Engineer: The target is a winged helix-turn-helix transcriptional regulator from Gammaproteobacteria.

Target sequence: MKDIVFRNDKPENHSGYLLWQITNMRQKLLNNALKKIELTYPQFIIISGIQWLNTNTELVNQVKLIHFTKMDKSVVSSVLKSLEKRGLVIRQVDPLDTRAKTLQLSAEGLSQMKNALAIVKGIDDVFFDESKFDIQQFNSTIIELIKENSD

Starting binder: GEEKFRALLKAAQELFMLTEEEAEDFLKFIVKRPGDVSPAVKKAFFNYAKDNYGITSEQDILDVLKEEL

Backbone model:
């Protein structure tokens, strides 16, 4: 009976499967390219998330970072420790509340994030090549899906 | 043993794209602070270790991690 359920169904008819495939393909490309500047893909996500949040919110802490990145707390914690040890991320005490800790990129962390963004842009220009694909429509559809599934 | 522990380290590195040091720290969460690891991530890790490294039970994984960490 198991095969009857999927008999007339093709993998390319399942948007979730397609999303899973293309996401995995892109993540592997980015992780391999980021190795050239001694970063992993999760490290890039964390440093870029910290900087984006610092630009768009007053305070960035680990709870906000976990929520923003959709990454598991334990994974975020482990990667943050590594980034702090490397001197790319600084954990600071909130000057208005000495019991709160905030996250910020160091000068070196900001420099590395900018290098990483250039690499990611180069890959994404090819991966999402607007001369070959209707990327505007792709983005519009993804934005609508995100809005529909947001609280 | 040490052989299984190295396999669990590699599993965490592969599944989550972590460095070895980050993977070791992640594995400490599983045994020392299990409430800080989501059930979905824990299950994904256990399944990956079973499917790719032949470590067949969650209790075996926990026993190895408790011994080595």
């Amino acid at each position: 009976m198991k095969d009857i359920v999927f008999r007339n169904d093709k993998p390319e008819n399942h948007s979730g499967y397609l999303l899973w495939q293309i996401t995995n393909m892109r993540q592997k490309l980015l992780n391999n390219a980021l190795k050239k500047i001694e970063l992993t893909y999760p490290q890039f996500i964390i440093i870029s998330g910290i900087q984006w949040l610092n630009t768009n919110t007053e305070l960035v802490n680990q709870v906000k970072l976990i929520h923003f990145t959709k990454m598991d707390k334990s994974v975020v914690s482990s990667v943050l420790k590594s980034l702090e040890k490397r001197g790319l991320v600084i954990r600071q005490v909130d000057p208005l509340d000495t019991r709160a800790k905030t996250l910020q990129l160091s000068a070196e962390g900001l420099s590395q994030m900018k290098n990483a963004l250039a690499i990611v842009k180069g890959i994404d220009d090819v991966f999402f090549d607007e001369s070959k694909f209707d990327i505007q429509q792709f983005n519009s559809t993804i934005i609508e899906l995100i809005k529909e599934n947001s609280d | 043993g040490e052989e299984k522990f190295r396999a669990l380290l590699k599993a965490a590195q592969e599944l989550f794209m972590l460095t070895e040091e980050e993977a070791e720290d992640f594995l400490k969460f599983i045994v020392k602070r299990p409430g800080d690891v989501s059930p979905a991530v824990k299950k994904a890790f256990f399944n990956y270790a079973k499917d790719n490294y032949g470590i067949t039970s969650e209790q075996d994984i926990l026993d190895v991690l408790k011994e080595e960490l």

Analyst: All structures and outcomes here are computed rather than measured, so real binding may differ.

Engineer: Would V41E make the binder better?

Analyst: Probably not; the prediction is worse, so Val41 stays. In the binder's third helix, it rests against the target's Asp72. With glutamate there, no reliable binding arrangement emerges, plausibly because the two negative charges repel.

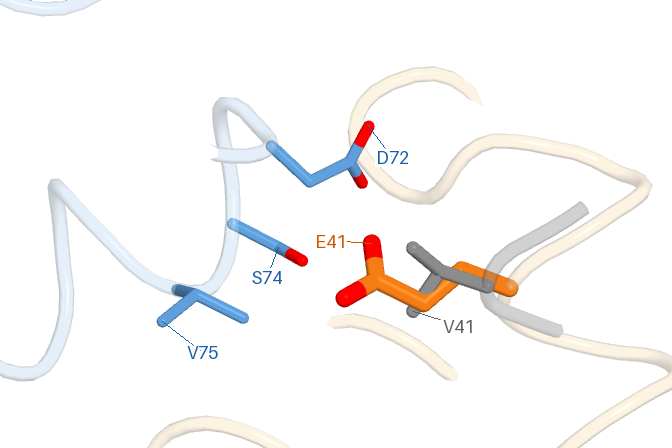
V41E near the target's Asp72, Ser74 and Val75, with the old side chain gray, the new one orange and target residues blue. In every panel, a dashed line is a polar contact in that particular model; the description keeps to bonds found in a majority of the models.

Engineer: Does F26W give the target a stronger partner than the starting design?

Analyst: Yes, a far stronger one in the prediction, and it becomes the best design so far. Phe26, in the binder's second helix, lies against the target's Ser74 and Val75, with a backbone-mediated hydrogen bond to Ser78. Tryptophan keeps all that and adds a hydrogen bond to Ser74. Its larger ring carries an NH donor, which likely suits this partly polar patch.

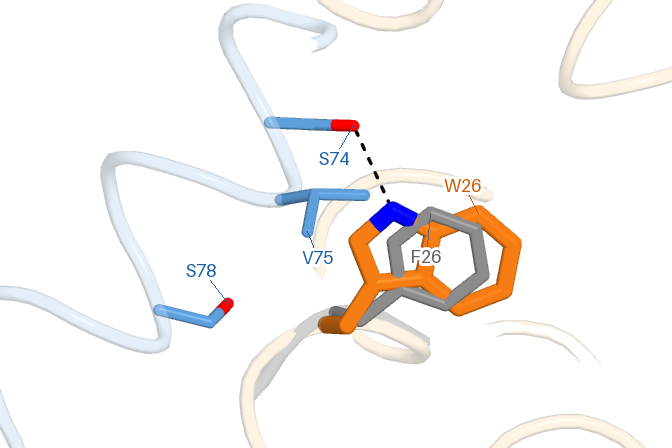
F26W with the target's Ser74, Val75 and Ser78.

Engineer: Is the effect of E22N on affinity positive, negative or null?

Analyst: Strongly negative, as predicted, so Glu22 stays. From the second helix, it hydrogen-bonds to the target's Gln43 and Ser82 and leans on Val79 and Ser82. The asparagine variant cannot be placed with confidence. Shorter and uncharged, asparagine may be unable to bridge those polar partners.

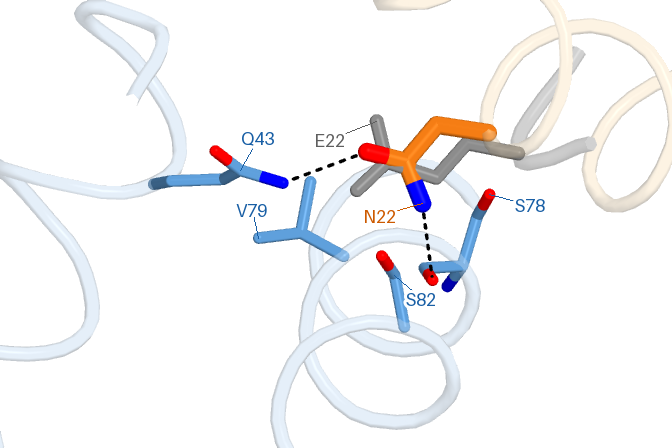
E22N with the target's Gln43, Val79 and Ser82.

Engineer: Does the F29I variant bind more tightly or more loosely than the best design so far?

Analyst: Neither; it is expected to bind about as well, and is not adopted. Phe29, in the second helix, covers the target's Ser74 and Ser77, while isoleucine reaches only Ser74. The binder's Val37 gains contact with Ser74, and its Ser38 loses a backbone hydrogen bond to the target's Asp72. The ring seems dispensable.

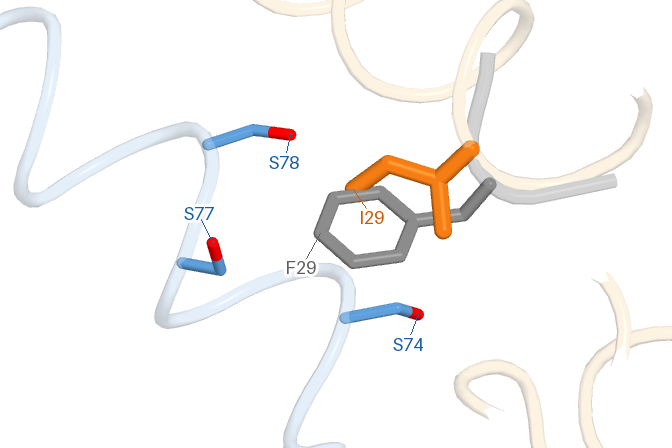
F29I with the target's Ser74, Ser77 and Ser78.

Engineer: Would L18V+E21M+E22H+F29L improve the binder?

Analyst: Probably not; it looks far worse and is dropped. The binder's loop residue Leu18 only grazes the target's Val75 and Val79, but Glu21, in the second helix, forms a salt bridge with the target's Lys85. Methionine cannot supply that charge, and the variant also gives up Glu22 and Phe29. No dependable complex is predicted, and the blame cannot be divided.

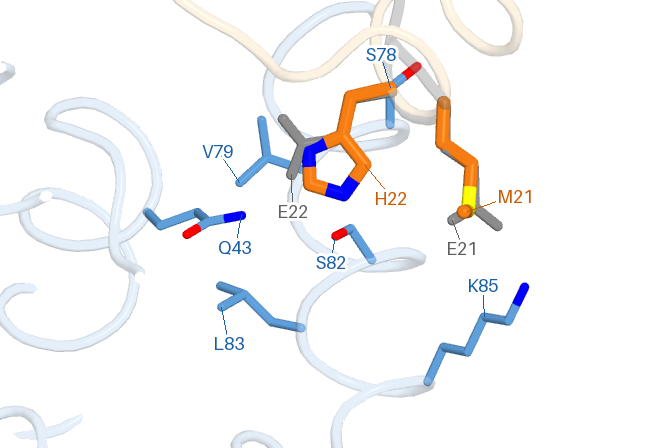
E22H and E21M, laid onto the earlier design's pose, near the target's Gln43, Ser82 and Lys85.

Engineer: Does M17L+E22D+D25G+F29K make a stronger partner?

Analyst: No, a much weaker one by prediction, with no settled pose, so it is discarded. The binder's loop residue Met17 nestles against the target's Gln27, Asn31, Tyr41 and Pro42. Asp25, in the second helix, hydrogen-bonds to the target's Ser78 and pairs with Lys81. Glycine removes that side chain and tends to loosen helices, while Asp22 has less reach than glutamate. Any of the changes could contribute.

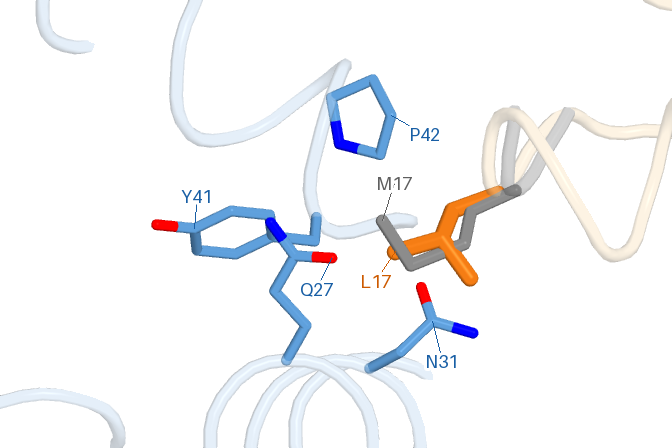
M17L with the target's Gln27, Asn31, Tyr41 and Pro42.

Engineer: What is the effect of D36F on affinity?

Analyst: Positive in the prediction, making this the best design so far. Asp36, in the loop after the binder's second helix, forms a salt bridge with the target's Lys73. Phenylalanine instead spreads over Lys73, Ser74 and Ser77, though the binder's Ser38 loses its backbone hydrogen bond to Asp72. Covering this surface, presumably including lysine's hydrocarbon stem, seems worth more than the charge pair.

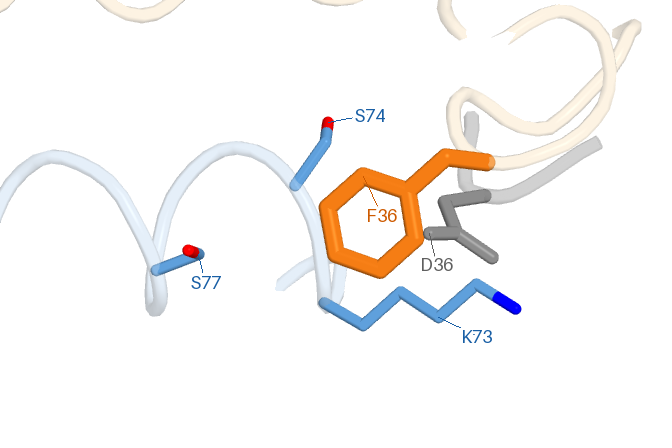
D36F with the target's Lys73, Ser74 and Ser77.

Engineer: Does the E21Q variant bind more tightly or more loosely?

Analyst: More loosely, according to the prediction, so Glu21 stays. Glutamine is similar in size but neutral, and the salt bridge to the target's Lys85 disappears with no lasting contact in its place. The binder's Asp25 and Trp26 also lose hydrogen bonds to the target's Ser78, although Glu22 gains one involving the backbone. The charge may help hold the helix in position.

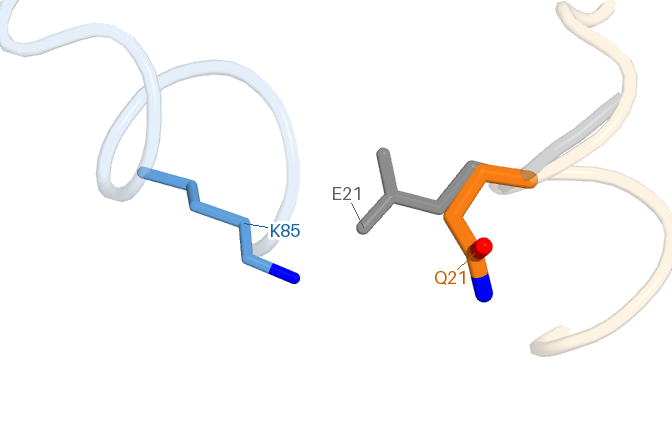
E21Q with the target's Lys85.

Engineer: Would W26F+F29N+R33N+F36D make the binder better?

Analyst: Probably not; it looks far worse and is set aside. It reverses both earlier gains, at binder positions 26 and 36, which likely explains part of the loss. It also swaps Phe29 for a small polar residue and replaces the loop's Arg33, which has no persistent target contact. How this variant would dock is unclear.

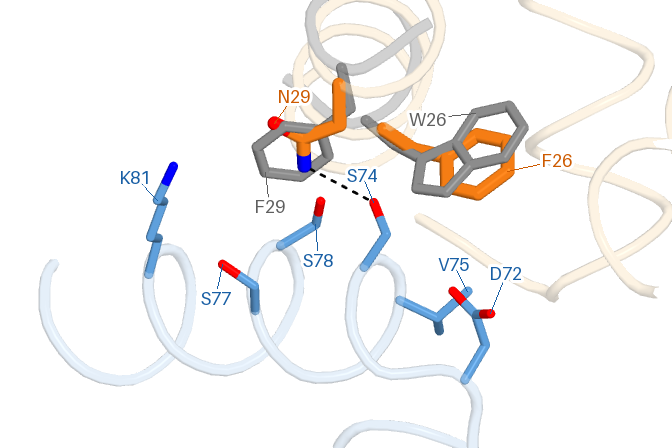
W26F and F29N with the target's Ser74, Val75, Ser77 and Ser78.

Engineer: Does L18V+F29L+F36L+V37L give the target a stronger partner?

Analyst: No, the predicted partner is far weaker, has no trustworthy pose and is not kept. The changes all preserve hydrophobic character, but remove the binder's rings over the target's Lys73, Ser74 and Ser77, and enlarge the loop's Val37 at the edge of Ser74. Shape may matter as much as greasiness, though no single change is isolated.

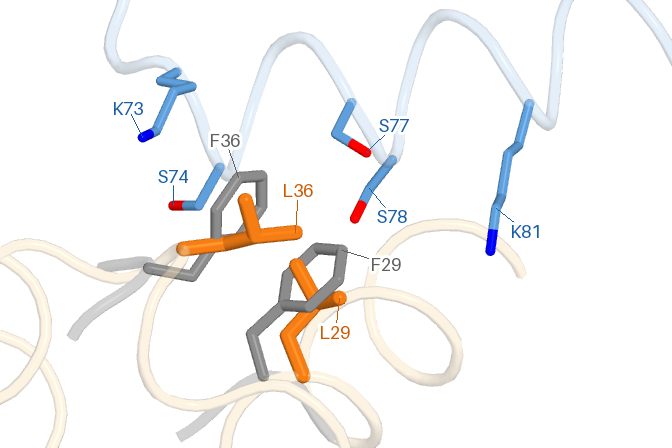
F29L and F36L with the target's Lys73, Ser74 and Ser77.

Engineer: Is the effect of M17Y positive, negative or null?

Analyst: Null, as computed, so Met17 remains. Tyrosine keeps the contacts with the target's Gln27, Asn31 and Pro42 and loses the one with Tyr41. This patch appears to accept either a flexible chain or an aromatic ring.

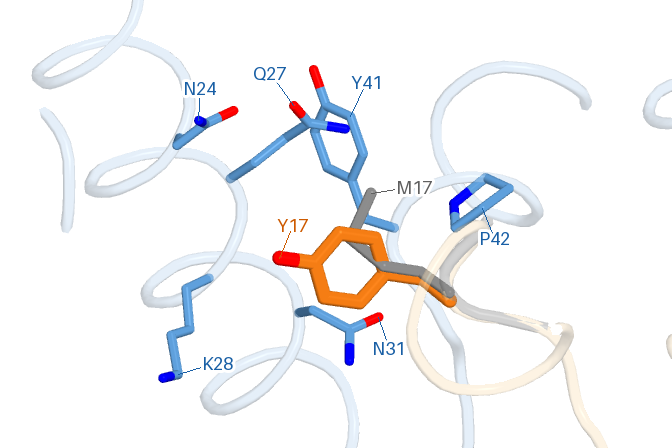
M17Y with the target's Gln27, Asn31, Tyr41 and Pro42.

Engineer: Does E22H alone bind more tightly or more loosely?

Analyst: Far more loosely in the prediction, and it is dropped. The binder's placement becomes uncertain. Histidine can form hydrogen bonds, but its stiff, mostly neutral ring probably cannot reproduce glutamate's links to the target's Gln43 and Ser82.

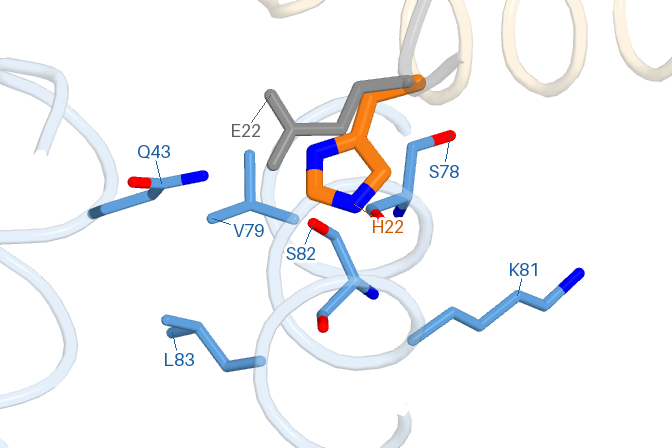
E22H, laid onto the earlier design's pose, near the target's Gln43, Val79 and Ser82.

Engineer: Would E22I make the binder better?

Analyst: Probably not; it looks far worse, with no convincing pose, so Glu22 stays. Isoleucine might suit the target's Val79, but its side chain cannot hydrogen-bond to Gln43 or Ser82. Hydrophobic contact alone seems insufficient here.

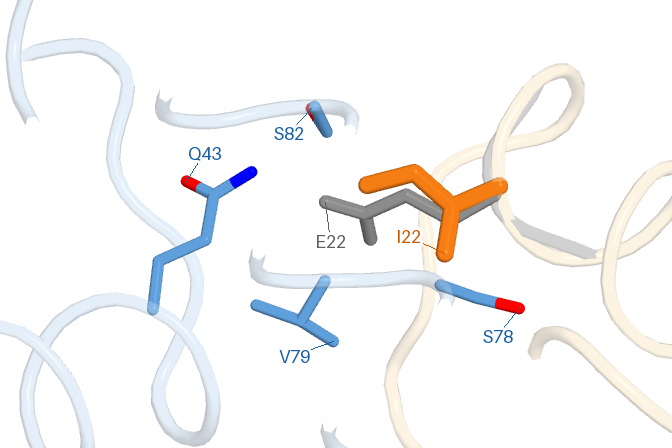
E22I, laid onto the earlier design's pose, near the target's Gln43, Val79 and Ser82.

Engineer: Does M17L+T19I+F29W+F36I make a stronger partner?

Analyst: No, a far weaker one is predicted, and it is not adopted. The binder's Leu17 loses the target's Tyr41, while Ile19, in the same loop, only skims the surface, as threonine does. Trp29 keeps Ser74 and Ser77 and adds a hydrogen bond to Ser78. Ile36, however, merely brushes Lys73 and Ser74 and loses Ser77. That reduced cover is a plausible cause, but is not tested separately.

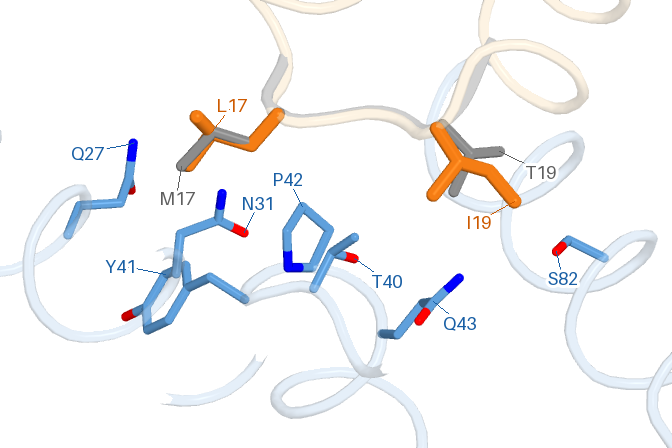
M17L and T19I with the target's Gln27, Asn31, Thr40, Pro42 and Gln43.

Engineer: What effect does L15E+M17Y+F29H+V41T have on affinity?

Analyst: A positive predicted effect, and it becomes the best design so far. The binder's Tyr17 trades the target's Tyr41 for Lys28. His29 stays against Ser74 and gives up Ser77 for a hydrogen bond to Ser78. Thr41, shaped like valine but bearing a hydroxyl, keeps the Asp72 contact and adds a hydrogen bond to it. Position 15, in the first helix, makes no regular contact either way. The new polar links may help, but no change can take the credit, and M17Y alone is neutral.

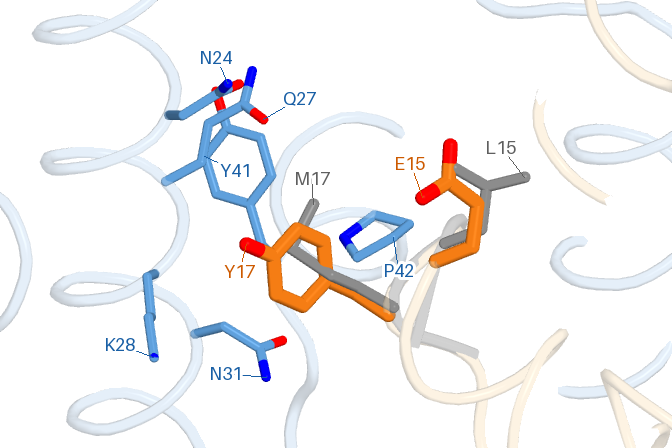
M17Y and L15E, with the target's Gln27, Lys28, Asn31 and Pro42.

Engineer: Does the V37A variant bind more tightly or more loosely?

Analyst: Much more loosely, by prediction, so Val37 stays. This binder loop residue now sits against the target's Ser74, whereas alanine hardly reaches Ser74 or Asp72. The binder's Trp26 also loses Val75, and His29 loses Ser74 and Ser78. A new backbone hydrogen bond from Gly35 to the target's Lys73 does not compensate. Valine's bulk probably braces the neighboring rings.

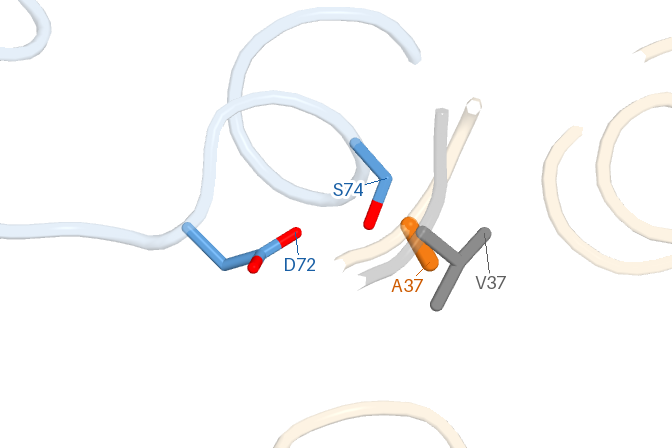
V37A with the target's Asp72 and Ser74.

Engineer: Would Y17R+E21G+D25Y+R33F make the binder better?

Analyst: Probably not; it looks far worse and is discarded, with no well-defined complex. It removes the binder acids that pair with the target's Lys81 and Lys85, and puts a positive charge near Lys28. The binder's Arg33 only just reaches Ser77, so has little contact to lose. Poorer charge matching is a reasonable guess for the group.

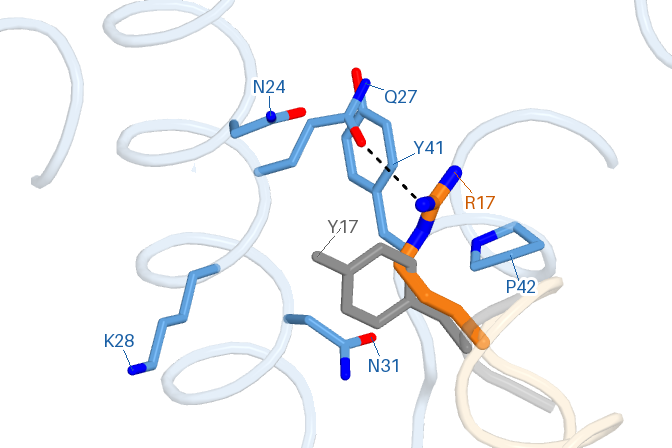
Y17R with the target's Gln27, Lys28, Asn31 and Pro42.

Engineer: Does Y17G+T19D+E21D+K32H give the target a stronger partner?

Analyst: No, it is expected to be far weaker and is not kept. The binder's Gly17 loses the tyrosine's broad contact, leaving only a light touch on the target's Thr40 and Pro42. Asp21 keeps the charge but loses Lys85, presumably because it is too short. Position 19 remains marginal, and position 32, in the second helix, has no stable contact before or after. The losses at 17 and 21 are the likeliest causes.

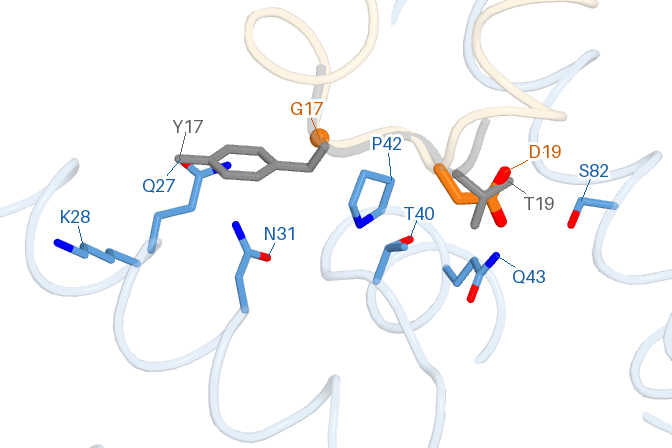
Y17G and T19D with the target's Gln27, Lys28, Thr40, Pro42 and Gln43.

Engineer: Is the effect of E22K positive, negative or null?

Analyst: Strongly negative in the prediction, so Glu22 stays. No credible pose is found. Lysine has the length, but cannot accept hydrogen bonds from the target's Gln43 and Ser82 as a carboxylate can, and it brings positive charge toward a helix already carrying Lys81 and Lys85.

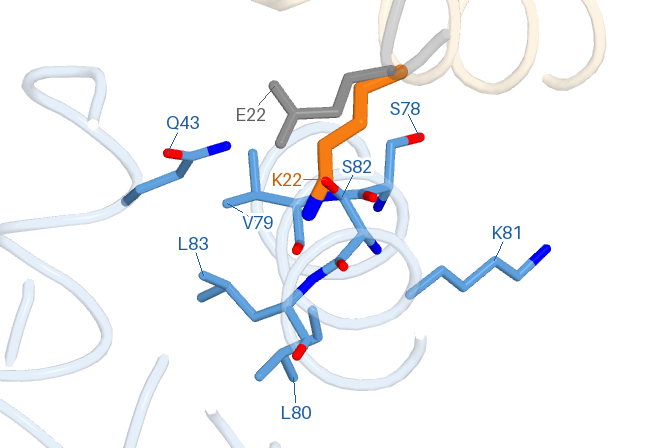
E22K, laid onto the earlier design's pose, near the target's Gln43, Lys81 and Ser82.

Engineer: Which design is best overall?

Analyst: The one carrying L15E+M17Y+F26W+F29H+F36 in place of Asp36, together with V41T. It is predicted to bind far better than the start, with a confidently modelled interface.

Final sequence: GEEKFRALLKAAQEEFYLTEEEAEDWLKHIVKRPGFVSPATKKAFFNYAKDNYGITSEQDILDVLKEEL

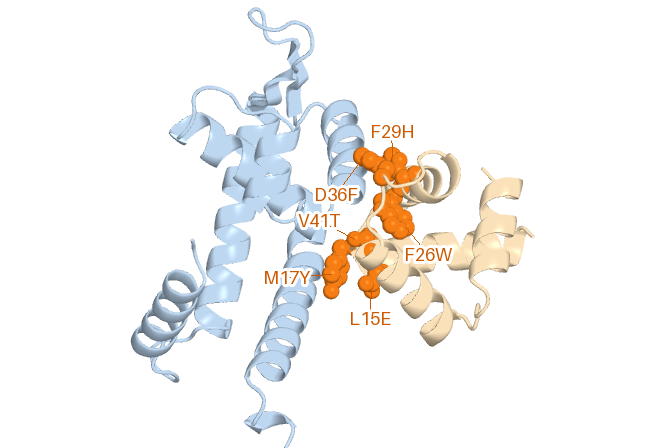
The final complex, with the target pale blue, the binder pale orange and side chains that differ from the start as orange spheres.

Engineer: What does this target want from a binder?

Analyst: The predictions favor an acidic face on the binder's second helix: Glu22 for the target's Gln43 and Ser82, Glu21 for Lys85, and Asp25 for Ser78 and Lys81. Every replacement tried for Glu22 fares far worse, while Asp25 is only changed in groups.

Around the target's Ser74, they favor a cluster of binder side chains: Trp26 with its hydrogen-bonding ring, Phe36 covering Lys73 and Ser77, and Val37 in support. Position 29 is more tolerant, accepting phenylalanine, isoleucine or, in combination, histidine. Position 17 suits methionine or tyrosine against the target's Gln27, Asn31 and Pro42, and position 41 suits valine or threonine beside Asp72.

They weigh against placing an acid at binder position 41, shrinking Val37, removing the rings at 26 and 36, and neutralizing or shortening the glutamates at 21 and 22.